# Antibody Fv mutations against an archaeal glutaredoxin domain-containing protein

Target, a glutaredoxin domain-containing protein from Archaea: MKKTILFVMPSCDKCIDIKRYFDEKNISYKLYNIATIEGMDEFKRIYNKIKDQIKHNPDGSVCIPVVLFFDDKENLINAANSLDEVKRITEHASLRELNQG

Starting Fv, with heavy (HC) and light (LC) chains each numbered sequentially: VH: DVQLQESGPSLVKPSQTLSLTCSVTGDTEGVKDLSWIRKFPGNRLEYMGYVYQDGETEYNPSLKSRISITRDTSKNQYYLDLNSVTTEDTATYYCANKAGSYWGQGTLVTVSA VL: DIVLTQSPATLSVTPGNSVSLSCRASQSVITALHWYQQKSHESPRLLIKYANRLESGIPSRFSGSGSGTDFTLSINSVETEDFGMYFCQQSMNYVTTFGGGTKLEIK

Modelled complex:
Amino acid sequence: MKKTILFVMPSCDKCIDIKRYFDEKNISYKLYNIATIEGMDEFKRIYNKIKDQIKHNPDGSVCIPVVLFFDDKENLINAANSLDEVKRITEHASLRELNQG
Amino acid sequence: DVQLQESGPSLVKPSQTLSLTCSVTGDTEGVKDLSWIRKFPGNRLEYMGYVYQDGETEYNPSLKSRISITRDTSKNQYYLDLNSVTTEDTATYYCANKAGSYWGQGTLVTVSA
Amino acid sequence: DIVLTQSPATLSVTPGNSVSLSCRASQSVITALHWYQQKSHESPRLLIKYANRLESGIPSRFSGSGSGTDFTLSINSVETEDFGMYFCQQSMNYVTTFGGGTKLEIK
């Protein structure tokens, strides 16, 4: 995976769990807080590319956290809205590397 | 173990570019993102910016017009360029990994005529 | 930017006594708040990550607490090697910031 993006918001404990997991696993990621102008602008810029692959609440709002995994051609490979989904994505990639070696 | 070491000039004249190198040795796979931090006289720490694993950068907005952080992954080296320095840029400069678990020893750079 | 205000600026303590250092954030950082020690002529040393998680190799007399905007670093039974500067750092926004520091000195 070439690029990982984490979108967070204030008062989001699930966001911190994912952030801590990435820090502990030494996974490189770019952090955007959607409560900031910069974070919201970045989310809006990419939303149409990702909207069909991320989860929404019943009221139509986006489930935060949002984690996006891109390849080296900037194609979206995977998206996640929870730590469990993130772990499955990152640990599956590690298992595939071991099996291919 | 990972070791970080800053290198570069200790004295730079005003209006010039301050250029520093951070060399990473040991288990270099333990450093995927690299940040630059400086400590001013009076013990104030300022986060300058970092370079991500993919080569993208994030800079402190206060420095955005003057700073460049780059890397050479084949040499395990990271570079800081700070343009148009003034005496207010006199500080001890550190490189560190993003998590803050590994720091270089720091290098004092004095900006003086 | 998220401003971190540390208090007191200087804290004098007799070794063996316990102390608490305060860090207050201008906006909520949830638990993305970390503590560093810096002794004279040394680099910063990570003590506590994510408000209350002790970094490997750090003595258990150090502990952290808090969430949101108010955070505390506690040192039970201060030892002579503990004197120096203490800084908090937030990582909630893409631009991380540091507090102004607390100097812990011998009384």

All structures and binding effects described here were predicted by computation, and none was measured.

## HC Glu56→Asp/LC Arg53→Ile

HC Glu56 in CDR-H2 formed salt bridges with target Lys3 and Lys30, while LC Arg53 in CDR-L2 lay against target Arg20. The double mutant's predicted affinity rose above that of the starting design, making it the current lead. Asp56 kept both bridges and also packed against Lys30, and Ile53 only grazed Arg20. Relief of charge repulsion or the shorter acid's closer fit could account for the gain, but neither mutation was tested alone.

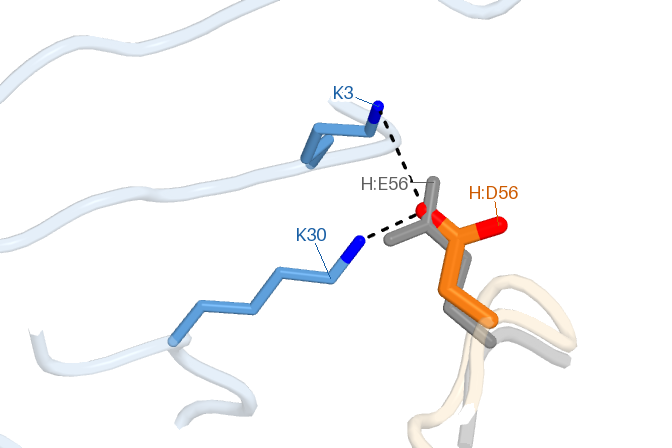
HC Glu56→Asp beside target Lys3 and Lys30, with the old side chain gray, the new one orange and target residues blue. In every panel, a dashed line is a polar contact in that particular model; a bond that most other predictions lack is treated as absent in the text.

## LC Ser91→Ile

LC Ser91 in CDR-L3 hydrogen-bonded to target Lys19. The mutant was a weaker predicted binder than the current lead and was dropped. Ile91 bonded to Lys19 through its backbone, but LC Tyr50 lost its own bond to that lysine and LC Met92 left target Val8. A new salt bridge from HC Asp54 to target Lys3 did not compensate. The branched side chain probably crowded a polar spot.

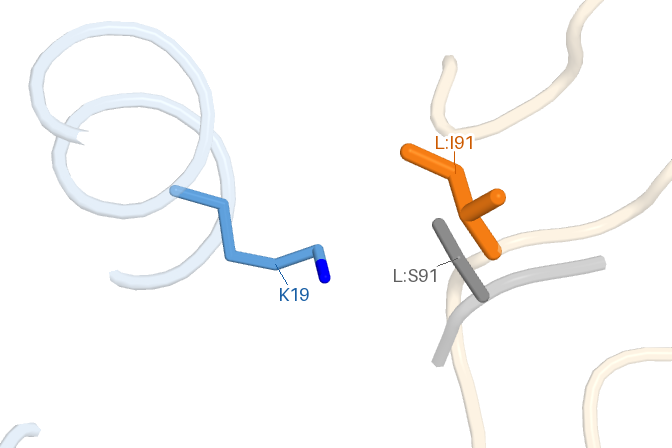
LC Ser91→Ile with target Lys19.

## LC Met92→Phe

LC Met92 in CDR-L3 packed against target Val8. Predicted affinity after the mutation was essentially unchanged, so methionine stayed. The ring reached Val8, Pro10 and Ile16, but HC Asp56 lost its packing and salt bridge with target Lys30, perhaps cancelling the extra hydrophobic contact.

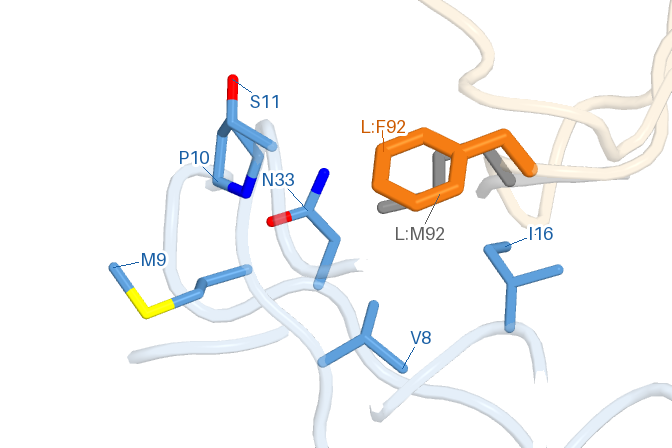
LC Met92→Phe with target Val8, Pro10 and Ile16.

## LC Tyr50→Arg/LC Asn93→Thr

LC Tyr50 in CDR-L2 lay across target Ile16, Lys19, Arg20 and Asp23, hydrogen-bonding to Lys19 and Asp23. LC Asn93 in CDR-L3 bonded to target Asn33. This mutant's computed affinity sank far below the current lead's, and the pair was rejected. No reliable pose emerged. Arginine may have been repelled by Lys19 and Arg20, though the shorter threonine could also have failed to reach Asn33.

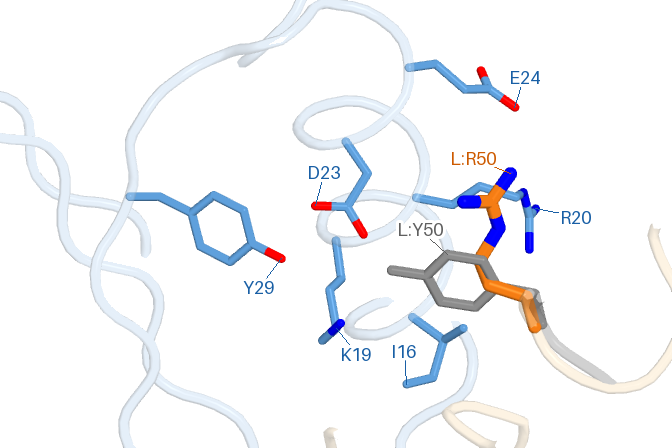
LC Tyr50→Arg overlaid on the earlier pose, with target Ile16, Lys19, Arg20 and Asp23.

## LC Ala32→Ser

LC Ala32 in CDR-L1 just brushed target Ile16. With serine, the binder was predicted to be comparable to the current lead, which was retained. Ser32 lightly touched Ile16 and Lys19. LC Ser91 gained a backbone bond to Lys19 while LC Tyr50 lost its bond there, apparently an even trade.

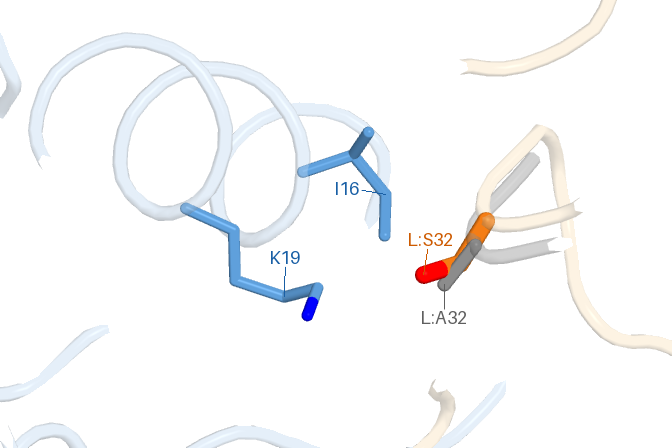
LC Ala32→Ser with target Ile16 and Lys19.

## LC Ile30→Leu

LC Ile30 in CDR-L1 rested on target Ser11, Cys12 and Ile16. Modelled affinity turned out about the same, and isoleucine was kept. Leucine exchanged the Ser11 contact for Pro10, suggesting that either aliphatic shape could cover this patch.

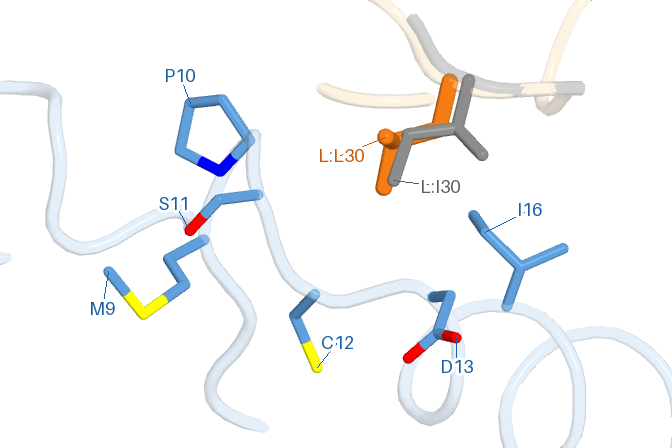
LC Ile30→Leu with target Pro10, Ser11, Cys12 and Ile16.

## HC Lys98→Met

HC Lys98 in CDR-H3 packed against target Tyr29 and hydrogen-bonded to its backbone. The mutant's predicted affinity fell far below the current lead's, and it was discarded. It could not be placed on the target with confidence. Methionine has similar length but no charge or side-chain donor, so packing alone was probably insufficient.

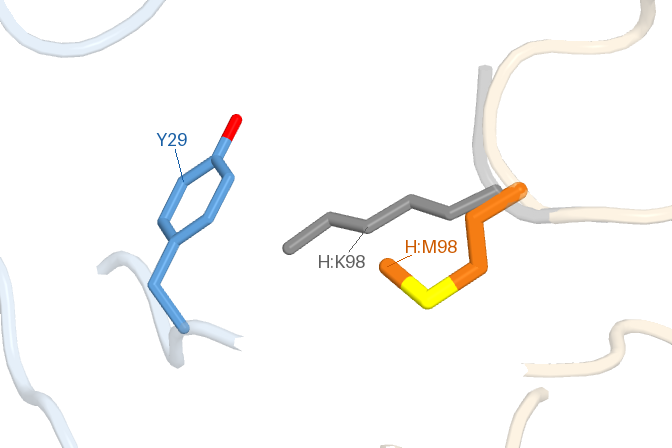
HC Lys98→Met overlaid on the earlier pose, with target Tyr29.

## HC Lys98→Arg

The same lysine, with its packing and backbone bond at target Tyr29, was next replaced by arginine. This was a stronger predicted binder and became the current lead. Arg98 made the same contacts, so they did not explain the gain. Its flat guanidinium group may have offered better bonding geometry.

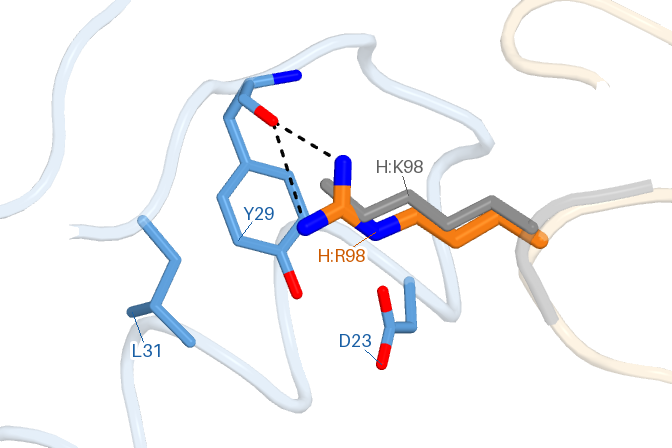
HC Lys98→Arg with target Asp23, Tyr29 and Leu31.

## HC Gly30→Gln/LC Ser91→Ile

HC Gly30 in CDR-H1 was in slight contact with target Asn26, and LC Ser91 bonded to target Lys19. Expected affinity came out far lower, and neither mutation was kept. The complex had no dependable pose. Ile91 had already been unfavorable alone, but whether Gln30 deepened the loss on this newer background was unresolved.

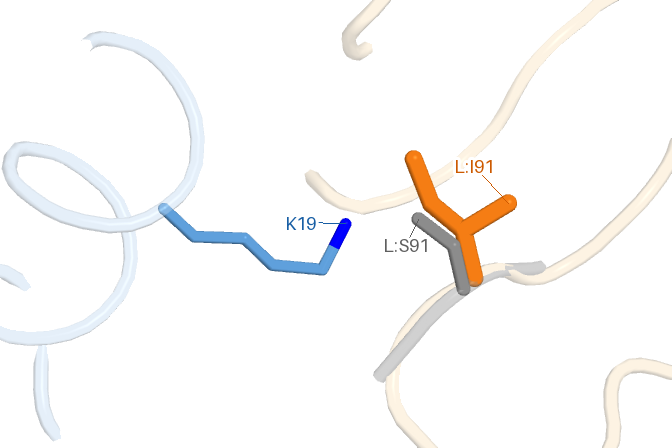
LC Ser91→Ile overlaid on the earlier pose, with target Lys19.

## LC Tyr50→Phe/LC Tyr94→Arg

LC Tyr50 bonded to target Lys19 and Asp23, whereas LC Tyr94 in CDR-L3 only skimmed target Leu31 and Glu38. The mutant's predicted affinity dropped far beneath that of the current lead, which stood. No convincing pose was found. Phenylalanine lacks the hydroxyl behind those bonds, a plausible cause, although Arg94 could have contributed.

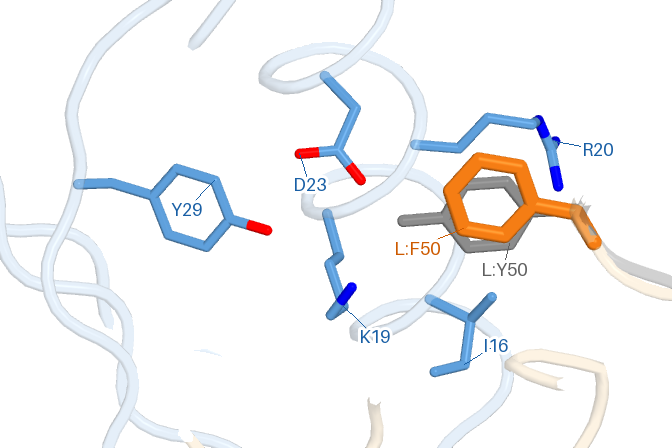
LC Tyr50→Phe overlaid on the earlier pose, with target Lys19 and Asp23.

## LC Tyr50→Ser/LC Tyr94→Leu

The same tyrosines were changed again, one spanning target Ile16 to Asp23 and the other at the edge of Leu31 and Glu38. The result was a much weaker predicted binder and was set aside. Its placement was again uncertain. Serine retains a hydroxyl but lacks the ring's reach and surface. Tyrosine may therefore be needed whole at LC 50, though every replacement came with a second mutation.

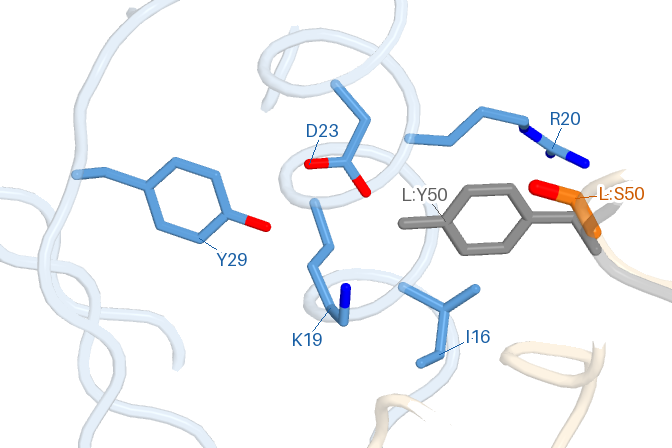
LC Tyr50→Ser with target Ile16, Lys19, Arg20 and Asp23.

## HC Gly30→Tyr/HC Glu58→Lys

HC Gly30 lay at the fringe of target Asn26, and HC Glu58 in CDR-H2 hydrogen-bonded to target Tyr32. Computed affinity remained about level, and the current lead was unchanged. Tyr30 made a backbone bond to Asn26, while Lys58 packed on Tyr32 and formed a salt bridge with target Glu38. Both positions seemed permissive, unless opposing effects had cancelled.

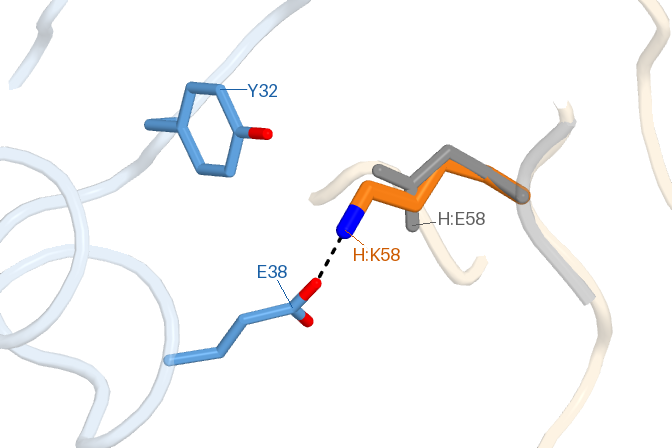
HC Glu58→Lys with target Tyr32 and Glu38.

## HC Asp56→Tyr/HC Arg98→Lys

HC Asp56 packed against and salt-bridged target Lys30, and HC Arg98 held target Tyr29. The mutant's modelled affinity sank far below the current lead's, so both residues stayed as they were. No trustworthy pose remained. Earlier leads had docked with Lys98, which points toward the bulk and lost charge of Tyr56, although the reversion probably cost something too.

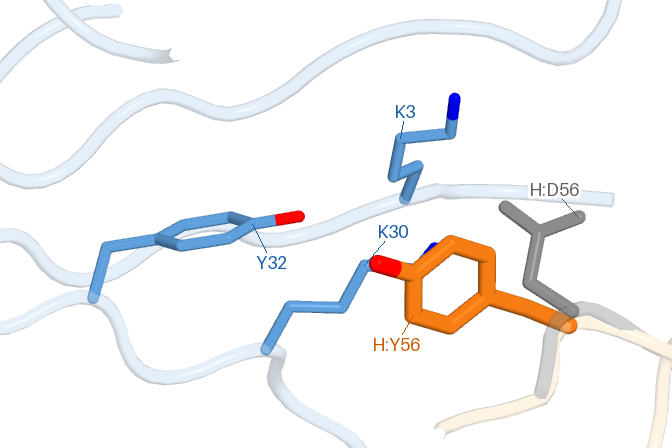
HC Asp56→Tyr overlaid on the earlier pose, with target Lys3, Lys30 and Tyr32.

## HC Asp33→Lys

HC Asp33 in CDR-H1 sat against target Ser28 and hydrogen-bonded to it. The lysine mutant was a far weaker predicted binder and was not pursued. Its pose was unreliable. A long cation probably could not replace the compact acceptor, particularly near target Lys30.

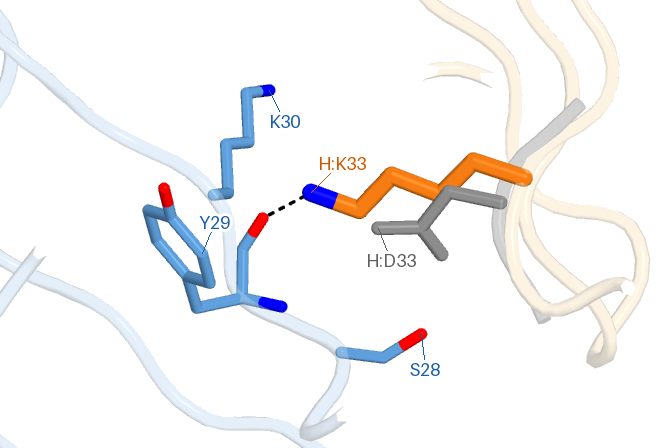
HC Asp33→Lys with target Ser28, Tyr29 and Lys30.

## LC Tyr94→Glu

LC Tyr94 made only glancing contact with target Leu31 and Glu38. Predicted affinity following the mutation was higher, and this mutant became the current lead. Glu94 packed against target Tyr32, Thr36 and Glu38, and hydrogen-bonded to Thr36 and the backbones of Asn33 and Gly39. These bonds apparently outweighed having both Glu94 and HC Glu58 near the acidic Glu38.

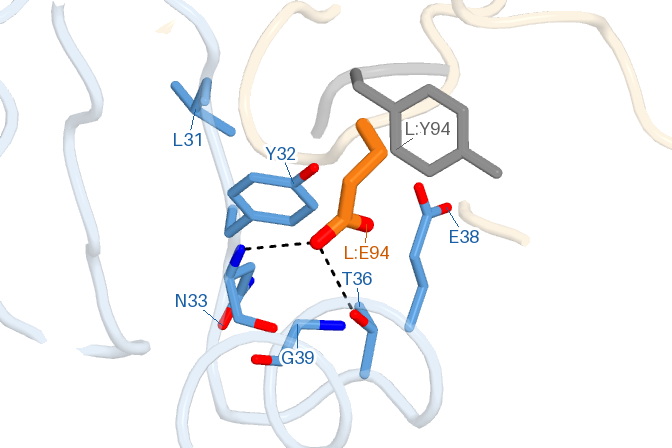
LC Tyr94→Glu with target Tyr32, Asn33, Thr36, Glu38 and Gly39.

## HC Tyr52→Asn/HC Arg98→Ile

HC Tyr52 in CDR-H2 packed on target Tyr29 and Lys30, and HC Arg98 bonded to the Tyr29 backbone. The mutant's expected affinity fell far below the current lead's, and it was rejected. No credible pose was obtained. Isoleucine, like methionine, lacks a side-chain donor, but losing the Tyr52 ring may also have mattered.

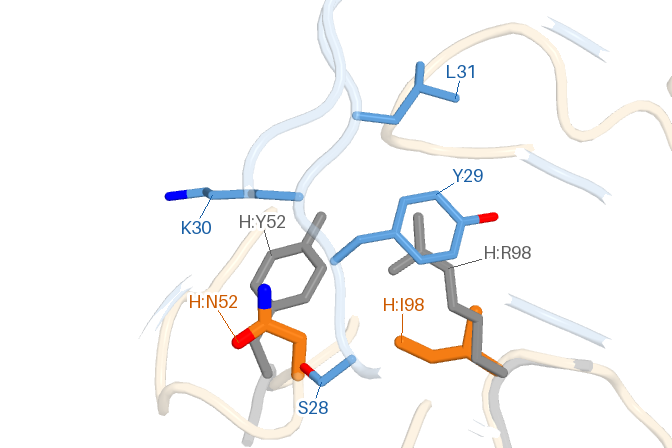
HC Tyr52→Asn/HC Arg98→Ile overlaid on the earlier pose, with target Tyr29 and Lys30.

## The resulting design and the target's preferences

The best design carried HC Glu56→Asp/HC Lys98→Arg/LC Arg53→Ile/LC Tyr94→Glu. It had a confidently modelled interface and was predicted to bind far better than the start.

Final sequence: VH: DVQLQESGPSLVKPSQTLSLTCSVTGDTEGVKDLSWIRKFPGNRLEYMGYVYQDGDTEYNPSLKSRISITRDTSKNQYYLDLNSVTTEDTATYYCANRAGSYWGQGTLVTVSA VL: DIVLTQSPATLSVTPGNSVSLSCRASQSVITALHWYQQKSHESPRLLIKYANILESGIPSRFSGSGSGTDFTLSINSVETEDFGMYFCQQSMNEVTTFGGGTKLEIK

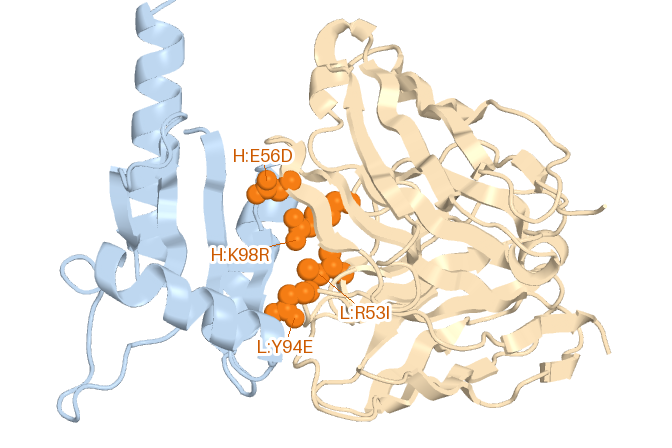
The final complex, with the target pale blue, the binder pale orange and side chains differing from the start as orange spheres.

Along the target's Ser28–Lys30 stretch, the predictions favored a short acceptor at HC 33, an acid at HC 56 facing Lys3 and Lys30, and a cationic donor at HC 98 for the Tyr29 backbone, with arginine ahead of lysine. HC Tyr52 was best left in place, on evidence from a paired mutant only.

Around target Ile16–Asp23, they favored a small polar residue at LC 91 and, less conclusively, tyrosine at LC 50 and no positive charge at LC 53. Either isoleucine or leucine served at LC 30. At LC 94, glutamate was preferred for its bonds to target Asn33, Thr36 and Gly39, despite nearby Glu38.

The predictions argued against lysine at HC 33, hydrophobic residues at HC 98 and isoleucine at LC 91. Added contacts at HC 58, LC 32 and LC 92 brought no net predicted gain in the mutants tried.